The starting design is an 88-residue helical minibinder set against a DUF4440 domain-containing protein. Every structure and outcome described here comes from computation, and none has been measured in an experiment.

Target sequence: MNSQDAEIVDEITRNYREQCDAVVGADVDALRGLLAENFTLTHMTGYLQPNAEWLDDIASGQMTYHSIRNVDISTDVRGDDVTLTARSHTHATIWGATGTWPLQLHITYAHTPTGWVAARIVASTW

Starting binder sequence: SDLELLERLEEALERLRRKIERVLREAGEERKERRKAYFENRLEFIQFEVAVVRRRRKKAGRLTPEIREDVEEILELIKEMLEIVENA

This is the structural model for those sequences.
Amino acid sequence: MNSQDAEIVDEITRNYREQCDAVVGADVDALRGLLAENFTLTHMTGYLQPNAEWLDDIASGQMTYHSIRNVDISTDVRGDDVTLTARSHTHATIWGATGTWPLQLHITYAHTPTGWVAARIVASTW
Amino acid sequence: SDLELLERLEEALERLRRKIERVLREAGEERKERRKAYFENRLEFIQFEVAVVRRRRKKAGRLTPEIREDVEEILELIKEMLEIVENA
């Protein structure tokens, strides 16, 4: 892996860990800065949630992230195809459903003039 | 009706919850721990699917055909899980 790829890996890994901190802290301003404007989150049920809806649900408490324990974080940098896959145990209350889920997030990153931001998250179980 | 289908979903979920509680109460200590983790994880997942259906119905203002199909799939999943719990 060359030094340019290593810098990208460090940046997207930092972005992911900041996302975790932001959702647990309900810091929607911080979270907004980590996401692309057209960002979407697809939940493990297949429900697609746009940027604004996800941030609003966190702000209102309809989605509350209690804790995230990361078990594995891996990255794949292939040209313009920059992704991160995280496996965690996520304890959350989502629309009234409380659980601790073995959650896998596949995050696609997009490059902007200010750096790399998350453009899409697809969630599944592991 | 839409209300009746949603009531069936809630009743099915509650029936599953009660059945799991009963089976875990009757199990031996070691068997109880393995079953508890499995059944609770499955129940939590089903509860989340129900929450998504409620969310989608609330945003759509009605039970669309797509949402109705999802409700029927969840009901079938609950039925299958009730059988698994019964035979555990």

The binder meets the target with its second helix. At one end, binder E44 lies against target G99 and hydrogen-bonds to the backbone of T100, while binder F45 touches target M44. In the middle, binder F48 sits among target H43, M44, T45, I94, W95 and W101. Binder E49 leans on target T45, A51 on W95, and V52 on T45, Y47 and W95.

Farther along, binder R55 rests on target Y47 and W95, forms salt bridges with E53 and D57, and hydrogen-bonds to Q62. Binder R56 touches target Y47, and binder K59 reaches target E53. Each round makes replacements in the binder and compares the result with the parent, the best design so far.

Round 1 makes the replacements E44R and E49Q, and the variant ranks lower than the parent. It has no reliable placement on the target, so only the old contacts can guide us. Arginine reverses the charge and lengthens the side chain beside target G99 and T100, while glutamine removes the charge next to T45. Either could be responsible, and the starting design remains the parent.

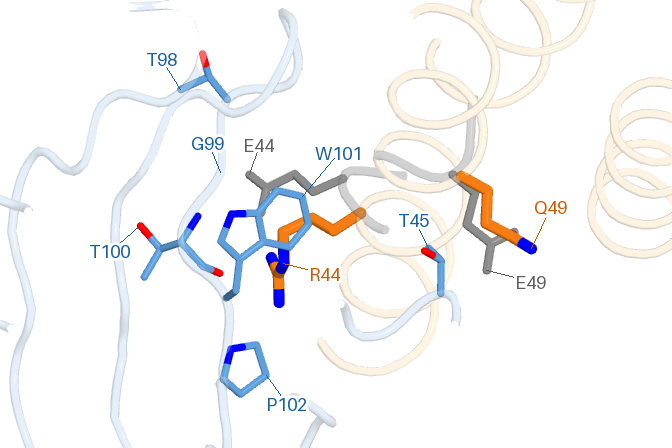
Binder replacements E44R and E49Q near target T45, G99, T100 and W101, with old side chains in gray, new ones in orange and target residues in blue. Only one of the repeated predictions is pictured each time, with dashes for its possible hydrogen bonds; only those that persist from model to model count as bonds in the text.

Round 2 pairs F45H with R55T, which is predicted to bind worse. The complex becomes uncertain, and the pair is dropped. Histidine offers target M44 a smaller, more polar ring. Threonine is probably too short to reach target E53, D57 and Q62 as arginine does, and it has no charge for salt bridges.

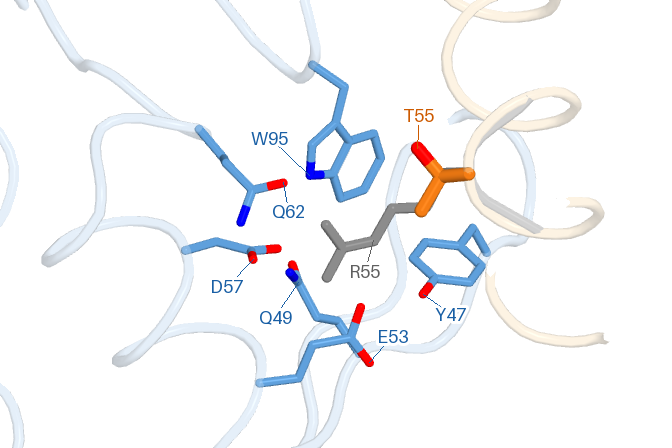
R55T, laid onto the parent's pose, near target Y47, E53, D57, Q62 and W95.

In round 3, F48M and E49M are predicted to be harmful, and the parent stays. No dependable binding mode emerges. Methionine keeps position 48 hydrophobic, but its flexible chain may fill the space between target I94 and W101 less firmly than a ring. The second methionine, beside target T45, could equally contribute.

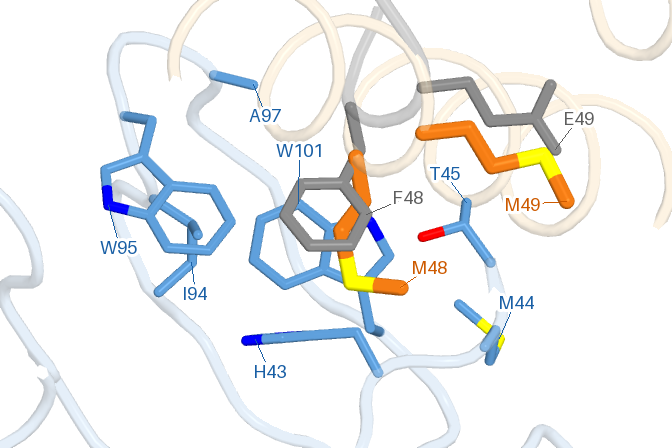
F48M and E49M near target M44, T45, I94, W95 and W101.

Round 4 introduces E49A and V52T, and the modelled interaction gets much stronger. Threonine has nearly the shape of valine, with a hydroxyl in place of one methyl group. Binder T52 accordingly keeps the contacts with target T45, Y47 and W95, and it adds a hydrogen bond to T45. Binder A49 only grazes T45, where the glutamate lay against it.

The gain plausibly comes from giving a polar target residue a partner without disturbing the fit, although removing the nearby glutamate may matter too. Both replacements go into the new parent.

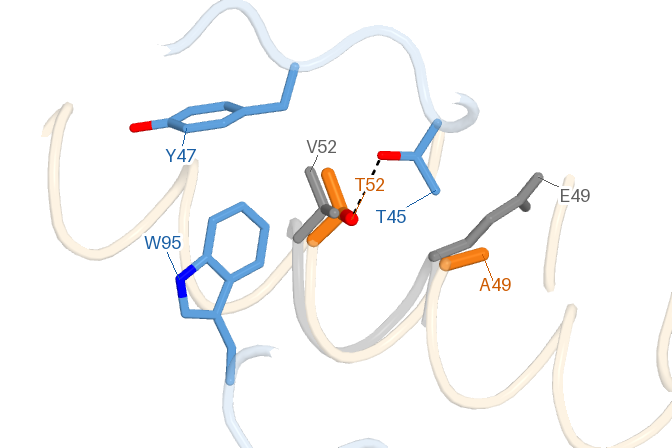
V52T and E49A beside target T45, Y47 and W95.

Round 5 tries F48N with R56E, and the variant ranks far lower. Its position on the target is unresolved. Asparagine puts a small polar group into the largely hydrophobic site formed by target M44, I94, W95 and W101, a likely cost. Glutamate reverses the charge beside target Y47, on a surface that already carries acidic residues. Neither is kept.

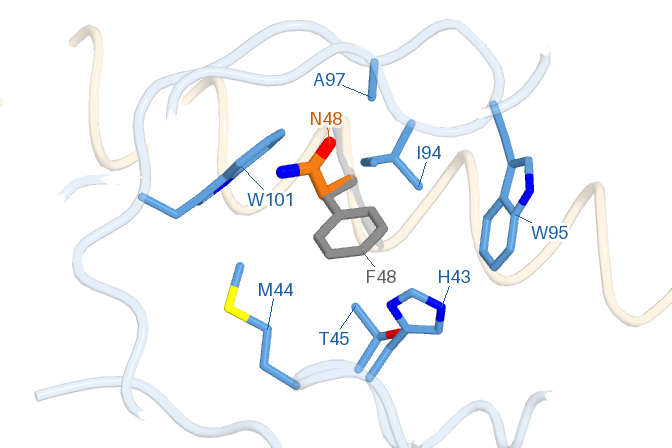
F48N, laid onto the parent's pose, among target M44, T45, I94, W95 and W101.

Round 6 brings in Q47Y and R56Y, which are expected to reduce affinity sharply and are discarded. In the parent, binder Q47 just brushes target A97 and T98, and binder R56 lies on target Y47. Rigid rings may be harder to accommodate at these edges than flexible polar chains, but the variant yields no trustworthy complex in which to check.

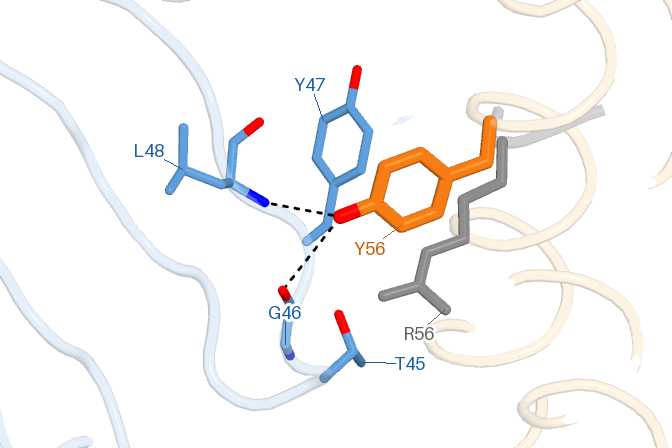
R56Y near target T45, G46, Y47 and L48.

With R55E and K59R, round 7 is predicted to bind worse than the parent. Binder E55 still touches target W95, but it loses the contact with Y47, the salt bridges to E53 and D57, and the hydrogen bond to Q62. Binder R59 takes over salt bridges to both acids, where the lysine only skimmed target Y47 and E53. Meanwhile, the hydrogen bond from binder T52 to target T45 disappears.

Supplying the positive charge one helical turn away does not appear to make up for these losses, or for placing an acid near acids. The parent is unchanged.

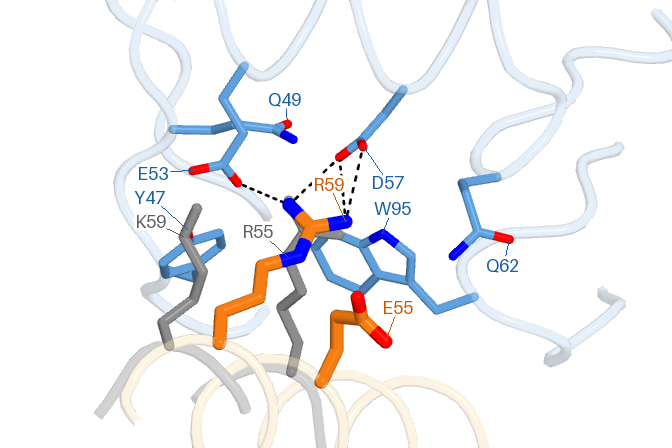
R55E and K59R near target Y47, E53, D57, Q62 and W95.

Round 8 combines F48Y and T52R, and the modelled interaction becomes much weaker. The variant cannot be placed with confidence and is set aside. Tyrosine adds a hydroxyl that may find neither room nor a partner around target I94 and W101. Arginine replaces the compact threonine that bonds to target T45 with a long, charged chain, which could crowd the middle of the interface.

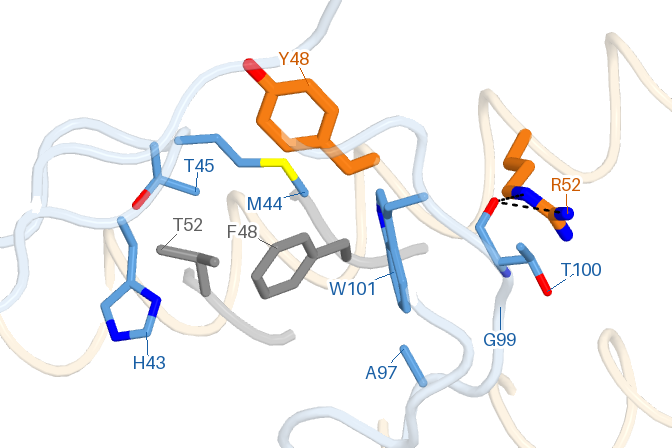
F48Y and T52R near target H43, M44, T45 and W101.

For round 9 the replacements are E44D and F48N, and they are predicted to be very harmful. Again the complex is uncertain, and the parent stands. Aspartate shortens the side chain that reaches the backbone of target T100. Asparagine at 48 has now appeared in two large losses with different partners, which casts suspicion on it without isolating its effect.

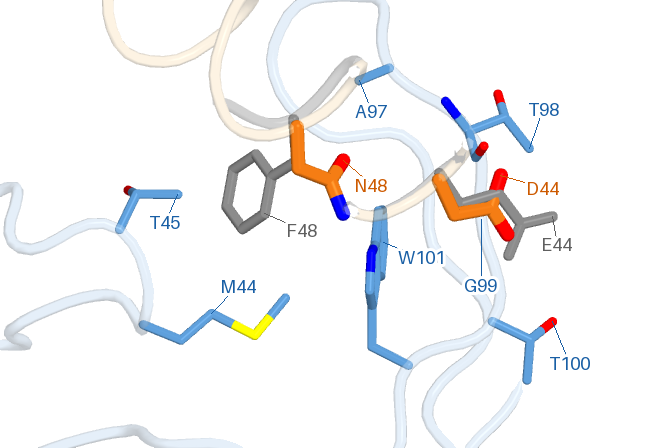
F48N and E44D, laid onto the parent's pose, near target M44, T45, G99, T100 and W101.

Round 10 makes E44Q and R55Y, a pair that is expected to enhance affinity. Binder Q44 keeps the hydrogen bond to the backbone of target T100 and now lies against W101 instead of G99. Binder Y55 gives up the salt bridges and the bond to target Q62. In exchange, it nestles against Y47, E53, D57 and W95 and hydrogen-bonds to both acids. Binder K59 also settles onto target E53.

This part of the target evidently does not require a positive charge at 55. Tyrosine seems to suit its mixed character, with a ring for the aromatic residues and a hydroxyl for the carboxylates. The two replacements share the credit, and the variant becomes the parent.

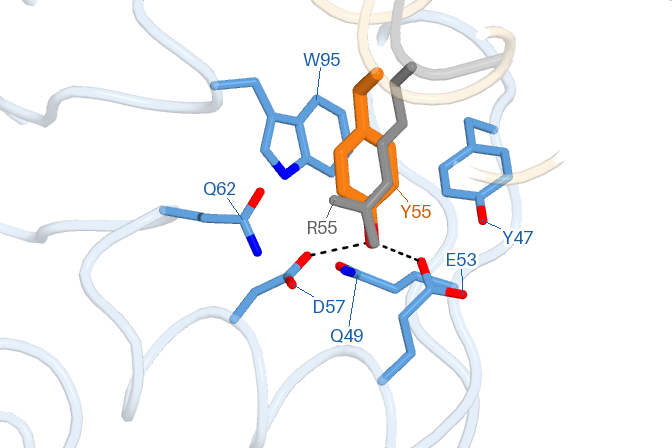
R55Y near target Y47, E53, D57, Q62 and W95.

In round 11, F45L and R56W produce a variant that ranks far below the parent and is dropped. It has no well-defined binding mode. Leucine removes the flat ring that rests on target M44 and T45, while tryptophan puts a bulky one beside target Y47. Every replacement tried for binder R56 has accompanied a large loss, though always alongside another change.

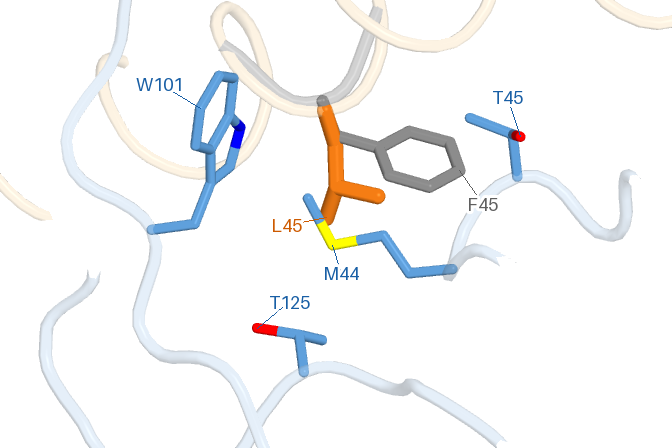
F45L, laid onto the parent's pose, near target M44, T45 and W101.

Round 12 tests A51L and Y55F, and predicted binding is much worse. With no credible complex to inspect, there are two candidate causes. Phenylalanine lacks the hydroxyl that bonds to target E53 and D57, and leucine adds bulk where alanine already touches target W95. The parent keeps A51 and Y55.

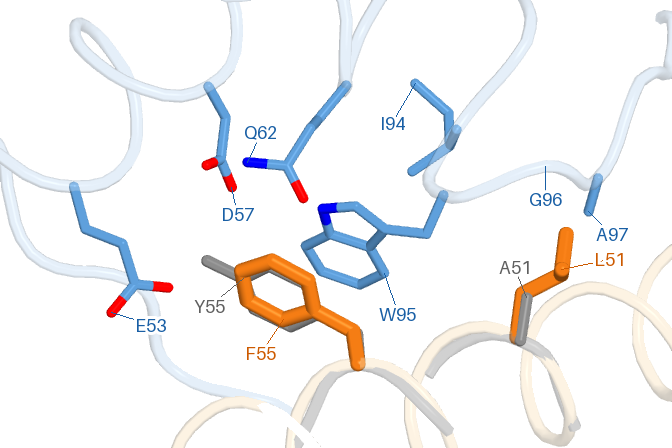
Y55F and A51L, laid onto the parent's pose, near target E53, D57, I94 and W95.

Round 13 brings Q44N together with F48L, and the variant ranks higher. Binder N44 stays against target W101 and makes a backbone hydrogen bond with it, while the bond to T100 is lost. Binder L48 keeps the contacts with target M44, T45, I94 and W101 but lets go of H43 and W95.

The contacts alone do not explain the improvement. Perhaps a compact, branched hydrophobic residue, together with the shorter amide, lets the helix seat more comfortably than the other combinations tried. Position 48 need not be aromatic, and both replacements are carried forward.

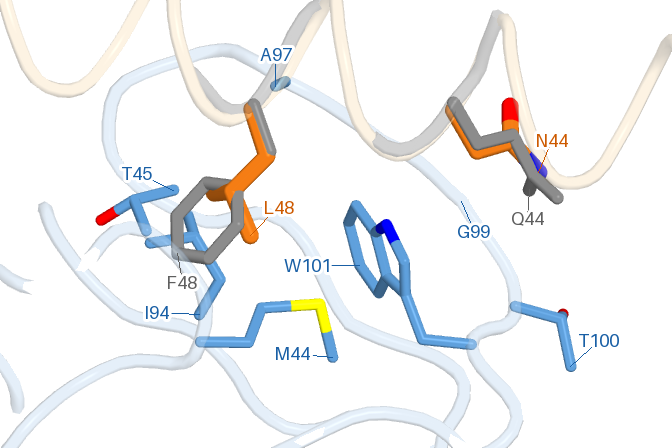
F48L and Q44N near target M44, T45, I94, T100 and W101.

Round 14 makes R15E and L75F, which are predicted to be harmless but bring no gain. These positions lie on the binder's first and third helices, and neither has lasting contact with the target before or after. That fits the level result, and the parent is retained.

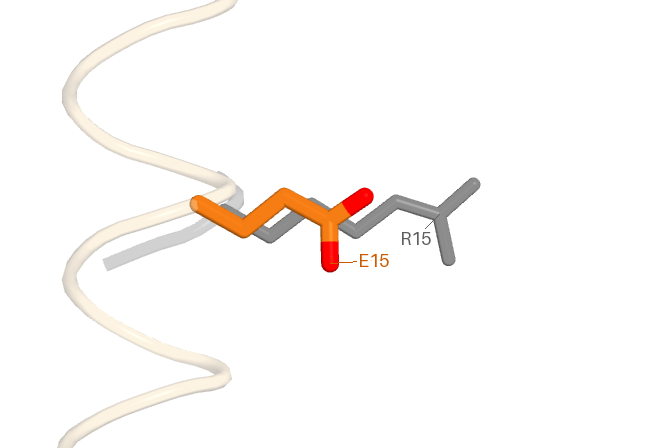
R15E on the binder, with no target residue close enough to be drawn.

In round 15, R8E and F45Y leave the ranking about the same. Position 8, on the binder's first helix, makes no steady contact in either form. Binder Y45 keeps the contact with target M44 and adds one with T45, and binder N44 gains a hydrogen bond to the backbone of target T100. A six-membered aromatic ring seems acceptable at 45 with or without a hydroxyl, but extra contacts do not guarantee a better design. The parent stays.

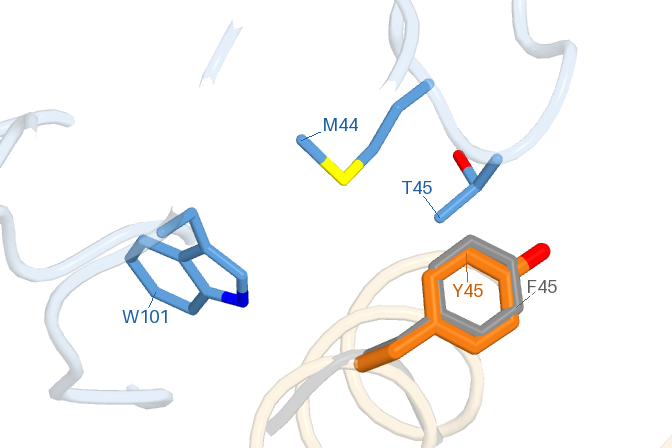
F45Y beside target M44, T45 and W101.

Round 16 pairs A51M with T52G, and it is expected to reduce affinity greatly. The variant finds no convincing placement and is not kept. Glycine removes the side chain that bonds to target T45 and touches Y47 and W95, and it also tends to destabilize helices. Methionine, like leucine before it, may be too large for the space against target W95.

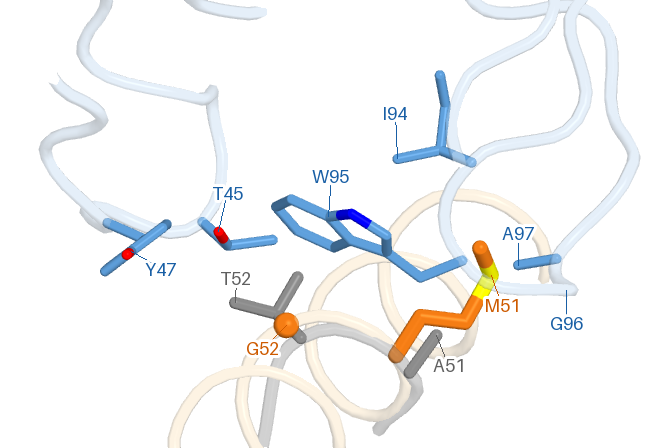
T52G and A51M, laid onto the parent's pose, near target T45, Y47, I94 and W95.

The best design overall is the one from round 13. It differs from the start by E44N, F48L, E49A, V52T and R55Y, is predicted to bind far better, and has a confidently modelled interface.

Final binder sequence: SDLELLERLEEALERLRRKIERVLREAGEERKERRKAYFENRLNFIQLAVATVRYRRKKAGRLTPEIREDVEEILELIKEMLEIVENA

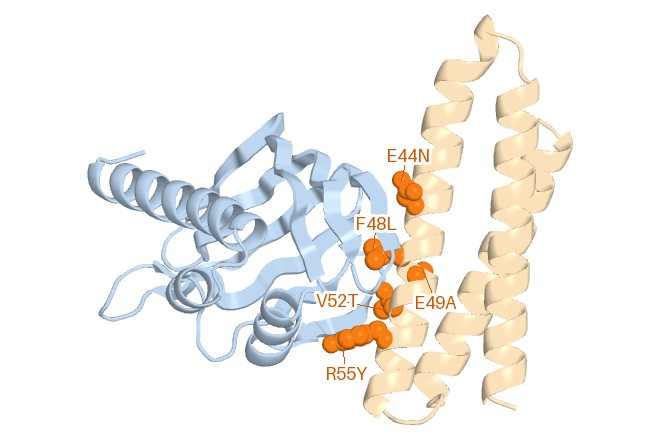
The whole final complex, with the target in pale blue, the binder in pale orange and the side chains that differ from the start as orange spheres.

For this target, the predictions favor a helix whose interface is carried by binder positions 44, 48, 52 and 55. Position 44 does best with a neutral amide beside target W101, and 48 with leucine against target M44, T45, I94 and W101. Position 52 suits threonine, which fits against target Y47 and W95 while hydrogen-bonding to T45. Position 55 suits tyrosine, which touches the same aromatic pair and bonds to target E53 and D57. Around these, the favored binder has phenylalanine or tyrosine at 45, alanine at 49 and 51, arginine at 56 against target Y47, and lysine at 59 against target E53.

The predictions argue against asparagine, tyrosine or methionine at binder position 48, larger side chains at 51, and arginine or glycine at 52. They also disfavor an acid at 55 or the loss of its hydrogen-bonding reach, and an acid or aromatic ring at 56. Because every replacement was tried with a partner, these preferences are inferences from pairs, and each still needs testing on its own.